Researcher: The target is an HPr family phosphocarrier protein from Chlamydia.

Target sequence: MEEDAKCTSCLEDIEPVDCYESSDEVKVTHAFIVQNASGIHVRPASTLVKLFEGQECEVIFTYEGKSVNARSVMSILMLGVPQGGEIFVHLKGKDALHVLQKLQDIFAQGFGEL

Starting binder sequence: SVSDREADRVARRVEAAKDLSPDEKMAMKQIIREIKQGLVDEAEMLRMLKSDAQKMPSEAARALARLLEKVIREVLQ

Predicted starting complex, target first:
């Protein structure tokens, strides 16, 4: 049985599907390149804020050294991220990996503007 | 449609607001433009902006909130 591959190496008393909440706090950082021609204008910014609604996750966007709370549509817009811009996304919280997966999908699709 | 004259008045008021930073002015003008173009849902956008304004306890935040309420009335009729 591939239980050895089943993350038993850092087993906790809890037996969930995900093997290693080393704590109730998950931190992820990932870089995304903006692919759509208009960059992060109002429609993509609103899509992002809606994506975060209901998620237990702190979300910080960093662009060219400026970091903002990405739950704020004004803050996202004020970053001024163009096509080709690189956004570092910092996620912290229970839903961080779920949010990361959603972000990977929406950035890959260019917010439906490809 | 939302009249171009009304959108222009709101945009000029945003530009003249001394309580808003240049970046805030730019963002508000983009929002007005994309609401007018039908690219975003007006009610959802204004809900998000109202939420943002409530997190800023400054005079600028209150000015932004009043401006947003005016935009709602002029866009949604």
């Amino acid at each position: 049985m591939e239980e050895d591959a089943k993350c038993t190496s850092c087993l906790e008393d809890i037996e969930p599907v995900d093997c290693y909440e080393s704590s109730d706090e998950v931190k992820v950082t990932h870089a995304f390149i903006v692919q759509n021609a208009s960059g992060i204008h109002v429609r993509p910014a609103s899509t992002l804020v809606k994506l975060f609604e209901g998620q237990e996750c702190e979300v910080i966007f960093t662009y060219e050294g400026k970091s903002v709370n990405a739950r704020s549509v004004m803050s996202i817009l004020m970053l001024g991220v163009p096509q080709g811009g690189e956004i570092f996304v910092h996620l912290k919280g229970k839903d961080a990996l779920h949010v990361l997966q959603k972000l990977q999908d929406i950035f890959a699709q260019g917010f439906g503007e490809l | 449609s939302v009249s171009d004259r009304e959108a222009d008045r709101v945009a000029r008021r945003v530009e003249a607001a001394k309580d808003l930073s240049p970046d805030e002015k730019m963002a508000m003008k983009q929002i007005i433009r994309e609401i007018k173009q039908g690219l975003v849902d007006e009610a959802e956008m204004l809900r998000m902006l109202k939420s943002d304004a409530q997190k800023m306890p400054s005079e600028a935040a209150r000015a932004l909130a009043r401006l947003l309420e005016k935009v709602i009335r002029e866009v949604l009729q």

Modeller: All structures and binding effects discussed here are computed predictions rather than measurements.

Researcher: What does K55I do in the binder's third helix?

Modeller: It is predicted to be neutral. The lysine only grazes target R71, whereas isoleucine rests against target N69, R71 and S72. The wider contact brings no clear benefit, so the starting design remains the running best.

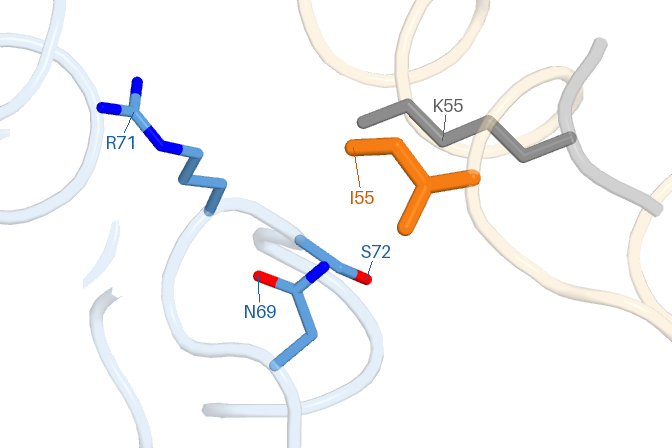
K55I beside target N69, R71 and S72, with the old side chain gray, the new one orange and target residues blue. Only one of the repeated predictions is pictured each time, with dashes for its possible hydrogen bonds; only those that persist from model to model count as bonds in the text.

Researcher: What about E44D+M48H+K55I, all in that helix?

Modeller: This mutant is predicted to bind better and becomes the running best. Binder E44 hardly reaches target K50, but the shorter D44 forms a salt bridge with it. H48 keeps methionine's contacts with target S46, V49, K50 and V73, and its polar ring adds a hydrogen bond to S46. I55 lies against target R71 and S72. The new polar pairings plausibly help, though no single mutation can take the credit.

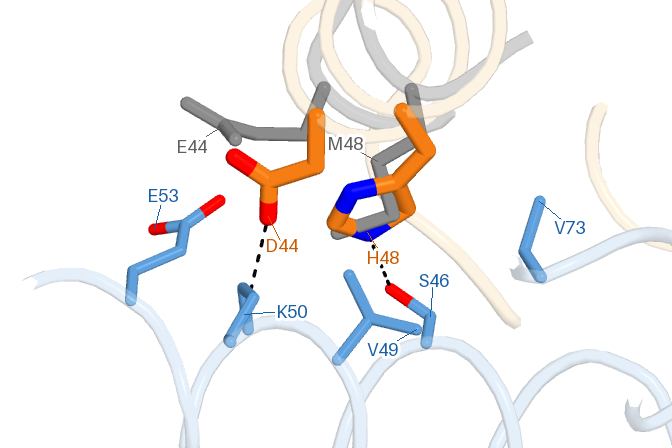
M48H and E44D with target S46, V49, K50, E53 and V73.

Researcher: And E34D, in the second helix?

Modeller: It comes out behind in the prediction. Binder E34 hydrogen-bonds to target H41 and to the backbone of V42 and R43. Aspartate retains only a contact with V42. It has the same charge but is one carbon shorter, which suggests that this site depends on reach.

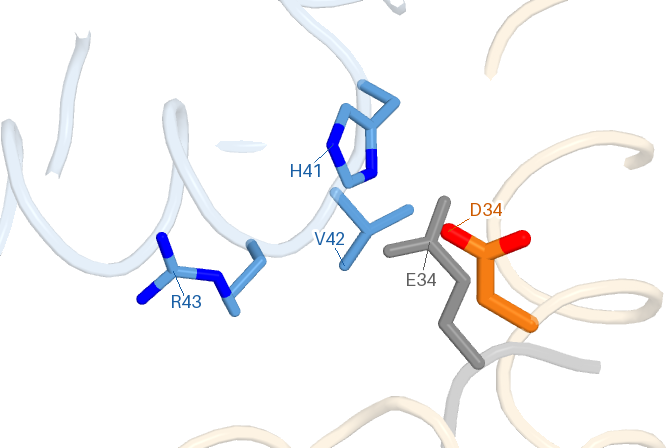
E34D with target H41, V42 and R43.

Researcher: How does D52F+I55V+L64K fare?

Modeller: It is predicted to bind far worse, and its placement on the target is too uncertain to read contacts from. In the running best, D52 hydrogen-bonds to target S72 and the backbone of V73 and M74, I55 touches R71 and S72, and L64 meets M74 from the fourth helix. Phenylalanine cannot make those hydrogen bonds, and lysine puts a charge in a nonpolar contact. Either could be costly, but the three effects cannot be separated.

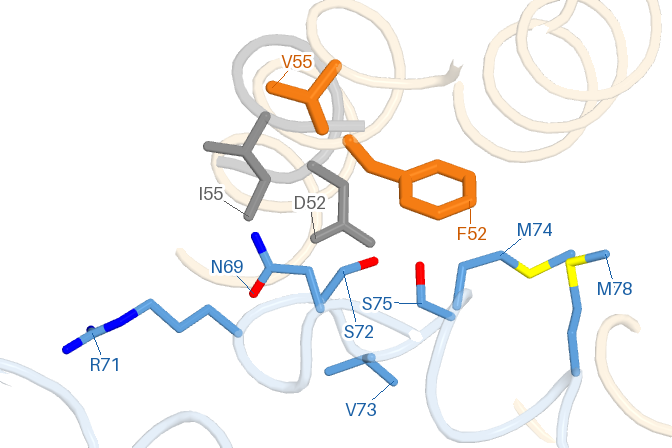
D52F and I55V with target N69, R71, S72, V73, M74, S75 and M78.

Researcher: What happens with Q30N, in the second helix?

Modeller: The mutant outperforms in silico and is the new running best. Glutamine leans on target V42, while the shorter asparagine only brushes it. The contacts do not explain the gain.

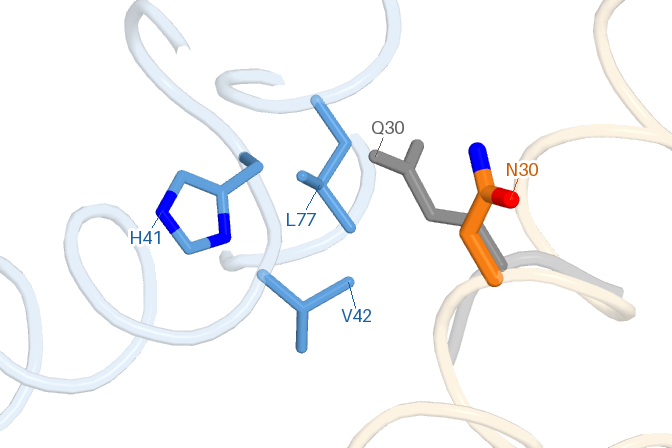
Q30N with target H41, V42 and L77.

Researcher: What does E34Q do?

Modeller: It is predicted to diminish binding sharply, and no reliable bound arrangement emerges. Glutamine has glutamate's length, but its neutral amide is a poorer acceptor for backbone NH groups such as those of target V42 and R43. Taken with E34D, this suggests that the position needs both charge and reach.

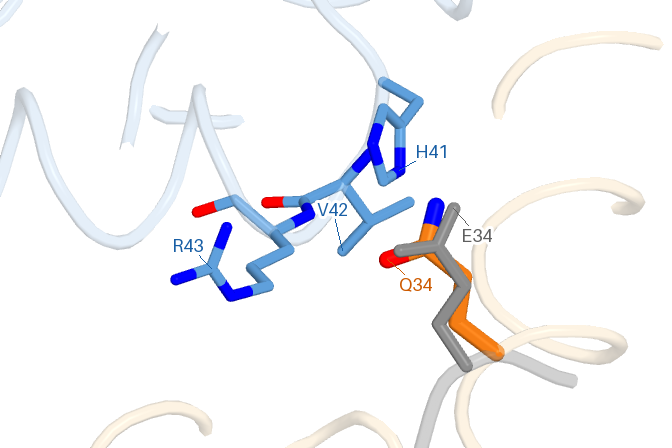
E34Q laid onto the earlier design's pose, with target H41, V42 and R43.

Researcher: And M28F, also in the second helix?

Modeller: It is predicted to be beneficial, so F28 joins the running best. Neither the methionine it replaces nor the phenylalanine holds a steady contact with the target. Elsewhere, binder D23 regains a salt bridge to target K66 that the starting design also has. The ring may act indirectly by settling the helix, but that is an inference.

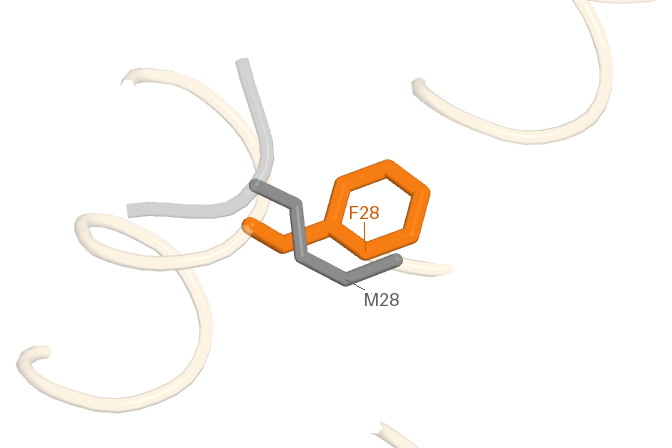
M28F, with no target residue close enough to be drawn.

Researcher: What about R47Y, in the third helix?

Modeller: It underperforms in silico by a wide margin. Arginine forms a salt bridge with target E53, which tyrosine scarcely reaches. Binder V40, M45 and H48 also lose their respective contacts with target R43, V73 and K50, so the ring may be disturbing the surrounding fit.

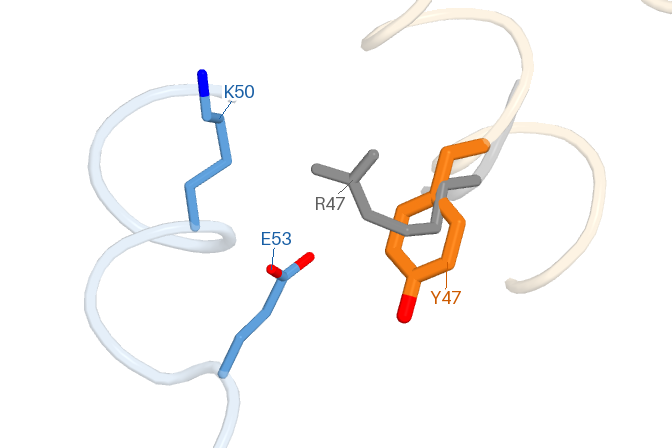
R47Y with target K50 and E53.

Researcher: How does M56V do, in the loop after that helix?

Modeller: It comes out far behind in the prediction. Binder M56 lies against target M74, while valine only skims target S72 and S75. The binder's L68 also loses M74, and its D23 loses the bridge to K66. A short, branched side chain probably cannot span the gap as methionine does.

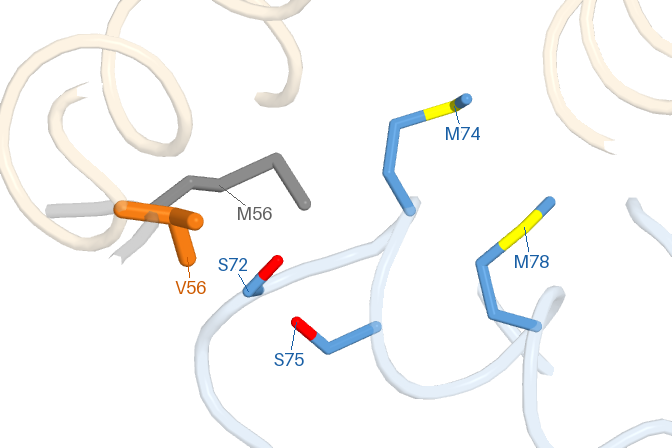
M56V with target S72, M74, S75 and M78.

Researcher: And R47N?

Modeller: Predicted binding is about the same, and the running best stays. Asparagine gives up the salt bridge to target E53 and makes no lasting contact in its place. That bridge therefore looks dispensable, and tyrosine's penalty more likely comes from its bulk or shape than from the missing charge.

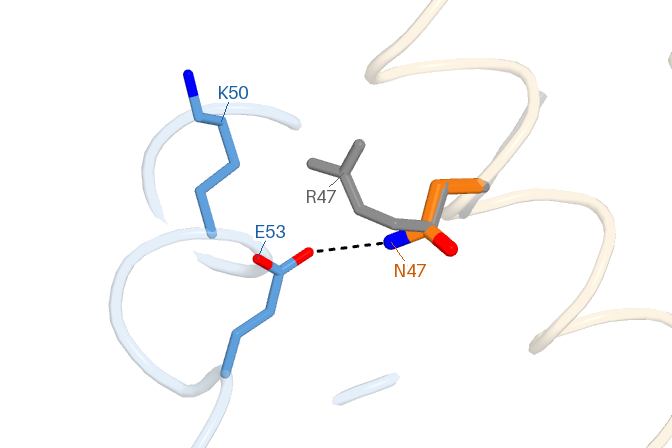
R47N with target K50 and E53.

Researcher: What does I31W do in the second helix?

Modeller: It is predicted to bind worse. Isoleucine nestles against target V42 and L77, whereas tryptophan meets V42 and V73. Binder M26 picks up target M78 and G80, but binder E34 loses its hydrogen bonds to H41 and the V42 backbone. The large ring appears to shift the helix at the expense of that polar anchor.

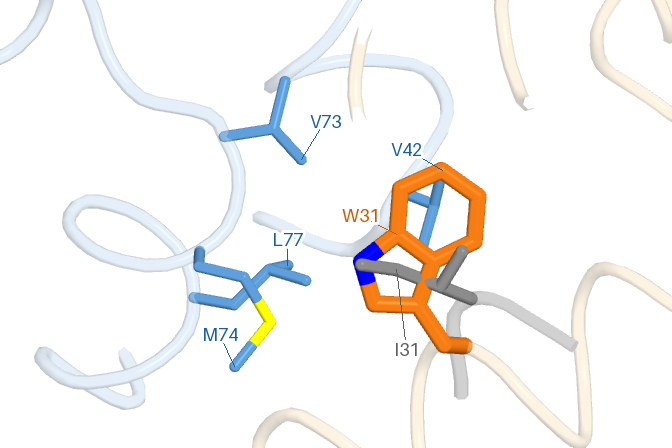
I31W with target V42, V73, M74 and L77.

Researcher: What about N30Q+H48M+L64M?

Modeller: The combination is predicted to be deleterious. It restores two starting residues: Q30 lightly touches target H41, V42 and L77, and M48 keeps histidine's neighbours without the hydrogen bond to target S46. M64 lacks leucine's steady contact with target M74, and binder L68 loses that residue too. The result agrees with the earlier preference for N30, but does not apportion the loss.

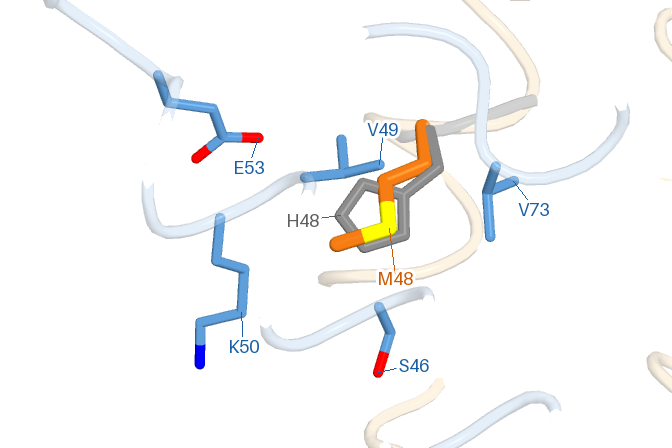
H48M with target S46, V49, K50, E53 and V73.

Researcher: And S21P+V40L+I55L?

Modeller: This mutant is predicted to bind much worse. In the binder's loops, P21 drops serine's faint contact with target M78, and L40 keeps target V42 but loses R43. In the third helix, L55 gives up target R71 and only grazes S72. Binder E34 also loses its hydrogen bond to the R43 backbone. Leucine may fit poorly at position 40, though any of the three could contribute.

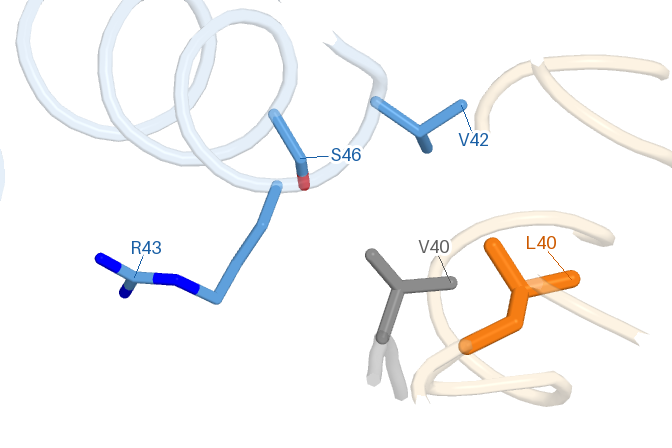
V40L with target V42, R43 and S46.

Researcher: What does V40A do alone?

Modeller: It is predicted to be strongly deleterious. Valine sits against target V42 and R43, while alanine only just reaches V42. Farther away, binder L49 loses target M74, and I55 loses R71 and S72. Valine's size and branched shape seem to help seat the whole binder.

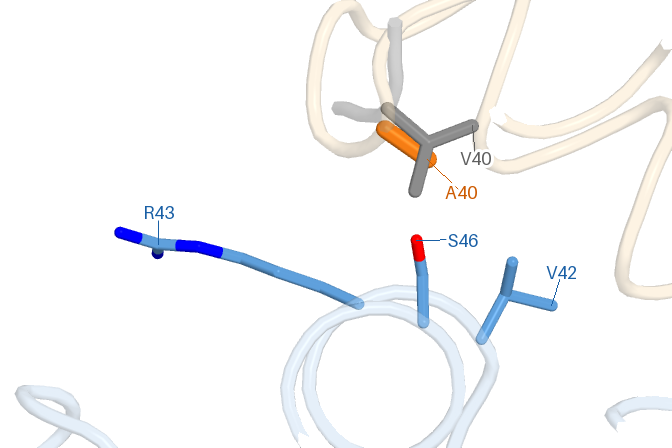
V40A with target V42, R43 and S46.

Researcher: How about M56G?

Modeller: It underperforms in silico. Without a side chain, the position loses target M74 and only brushes S72. Binder M45 and L49 also lose target V73 and M74, respectively. Both replacements suggest that methionine's reach matters, although the contacts do not explain why glycine costs less than valine.

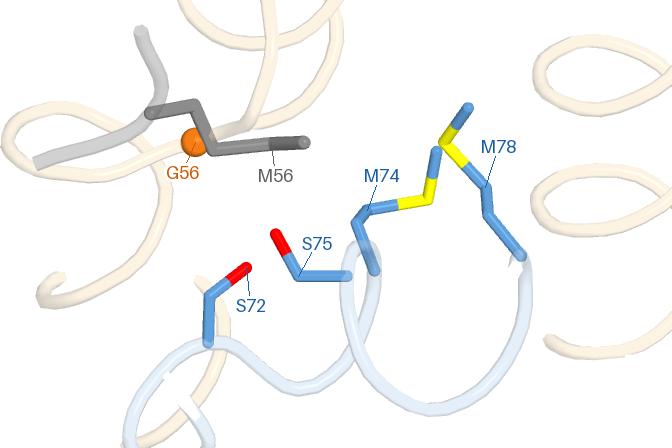
M56G with target S72, M74, S75 and M78.

Researcher: What happens with E24F, in the second helix?

Modeller: It comes out behind in the prediction. Glutamate touches target M78, and phenylalanine touches both M78 and M74. Binder A27 and F28 also gain M74, while L68 loses it. Aromatic rings often suit methionine, but here the extra nonpolar contact brings no predicted advantage.

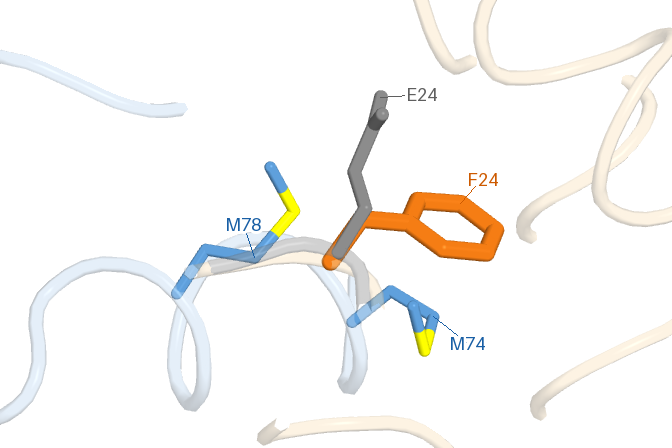
E24F with target M74 and M78.

Researcher: And E24K?

Modeller: That is predicted to diminish binding too. Lysine keeps the contact with target M78, but neighbouring binder D23 loses both M78 and its salt bridge to target K66. Both replacements remove a negative charge, so an acidic residue may suit this region, even though E24 makes no salt bridge to the target itself.

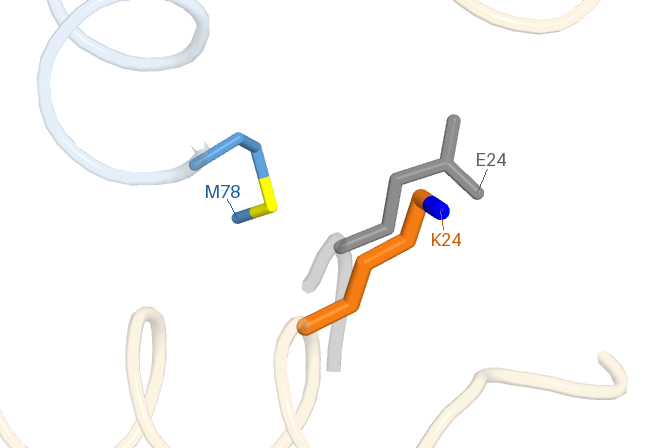
E24K with target M78.

Researcher: What does L39K do, in the loop between the second and third helices?

Modeller: It is predicted to bind far worse. Leucine and lysine each make only glancing contact with target R43, yet binder V40 loses R43, L49 loses M74 and I55 loses R71. A positive charge near the target's arginine could be unfavorable, or leucine may support the loop's shape. The contacts do not settle which.

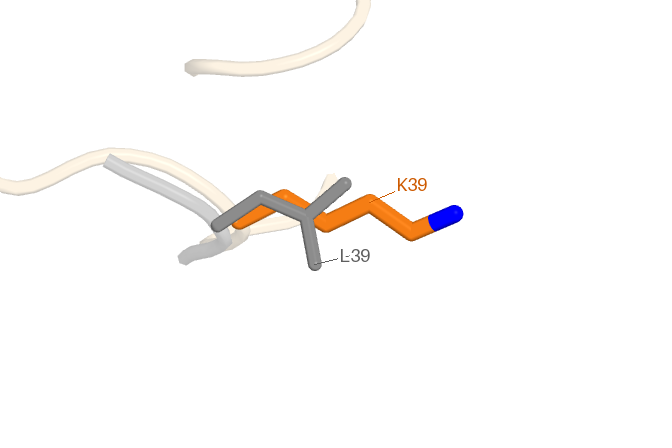
L39K, with no target residue close enough to be drawn.

Researcher: Which design is best overall?

Modeller: The one carrying M28F+Q30N+E44D+M48H+K55I. It is predicted to bind far better than the starting design, and its interface is modelled with confidence.

Final binder sequence: SVSDREADRVARRVEAAKDLSPDEKMAFKNIIREIKQGLVDEADMLRHLKSDAQIMPSEAARALARLLEKVIREVLQ

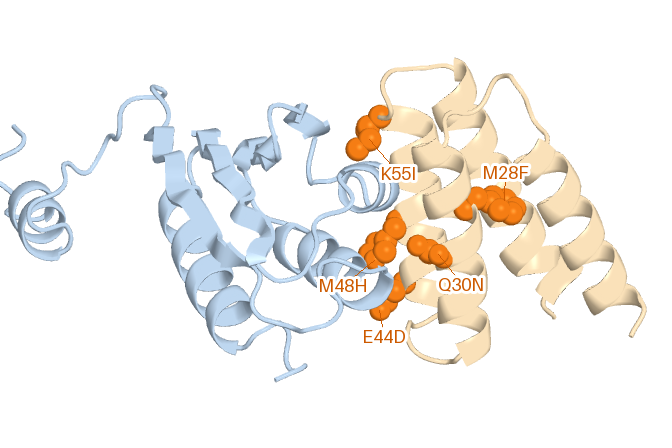
The final complex, with the target pale blue, the binder pale orange and the side chains that differ from the start as orange spheres.

Researcher: What does this target want from a binder?

Modeller: The predictions favor acidic anchors around a closely fitted nonpolar patch. Binder position 34 needs glutamate's length and charge to engage target H41 and the backbone of V42 and R43. Binder D52 plays a similar part at target S72, V73 and M74, although it is never mutated alone.

Between these anchors, the predictions favor moderately sized nonpolar side chains: binder I31 against target V42 and L77, V40 against V42 and R43, and M56 reaching M74 alongside L49, L64 and L68. Binder D44 and H48, favored as part of a combination, supply polar partners for target K50 and S46. The binder also does best in silico with D23 facing target K66, glutamate at 24, and F28, N30 and L39, which touch the target little or not at all. Position 47 can do without its salt bridge.

The predictions argue against aromatic replacements at binder positions 24, 31 and 47, smaller side chains at 40 and 56, lysine at 24 or 39, and shortening or neutralizing E34. Added contact with target M74 is a poor guide by itself, since it appears in many mutants predicted to bind worse.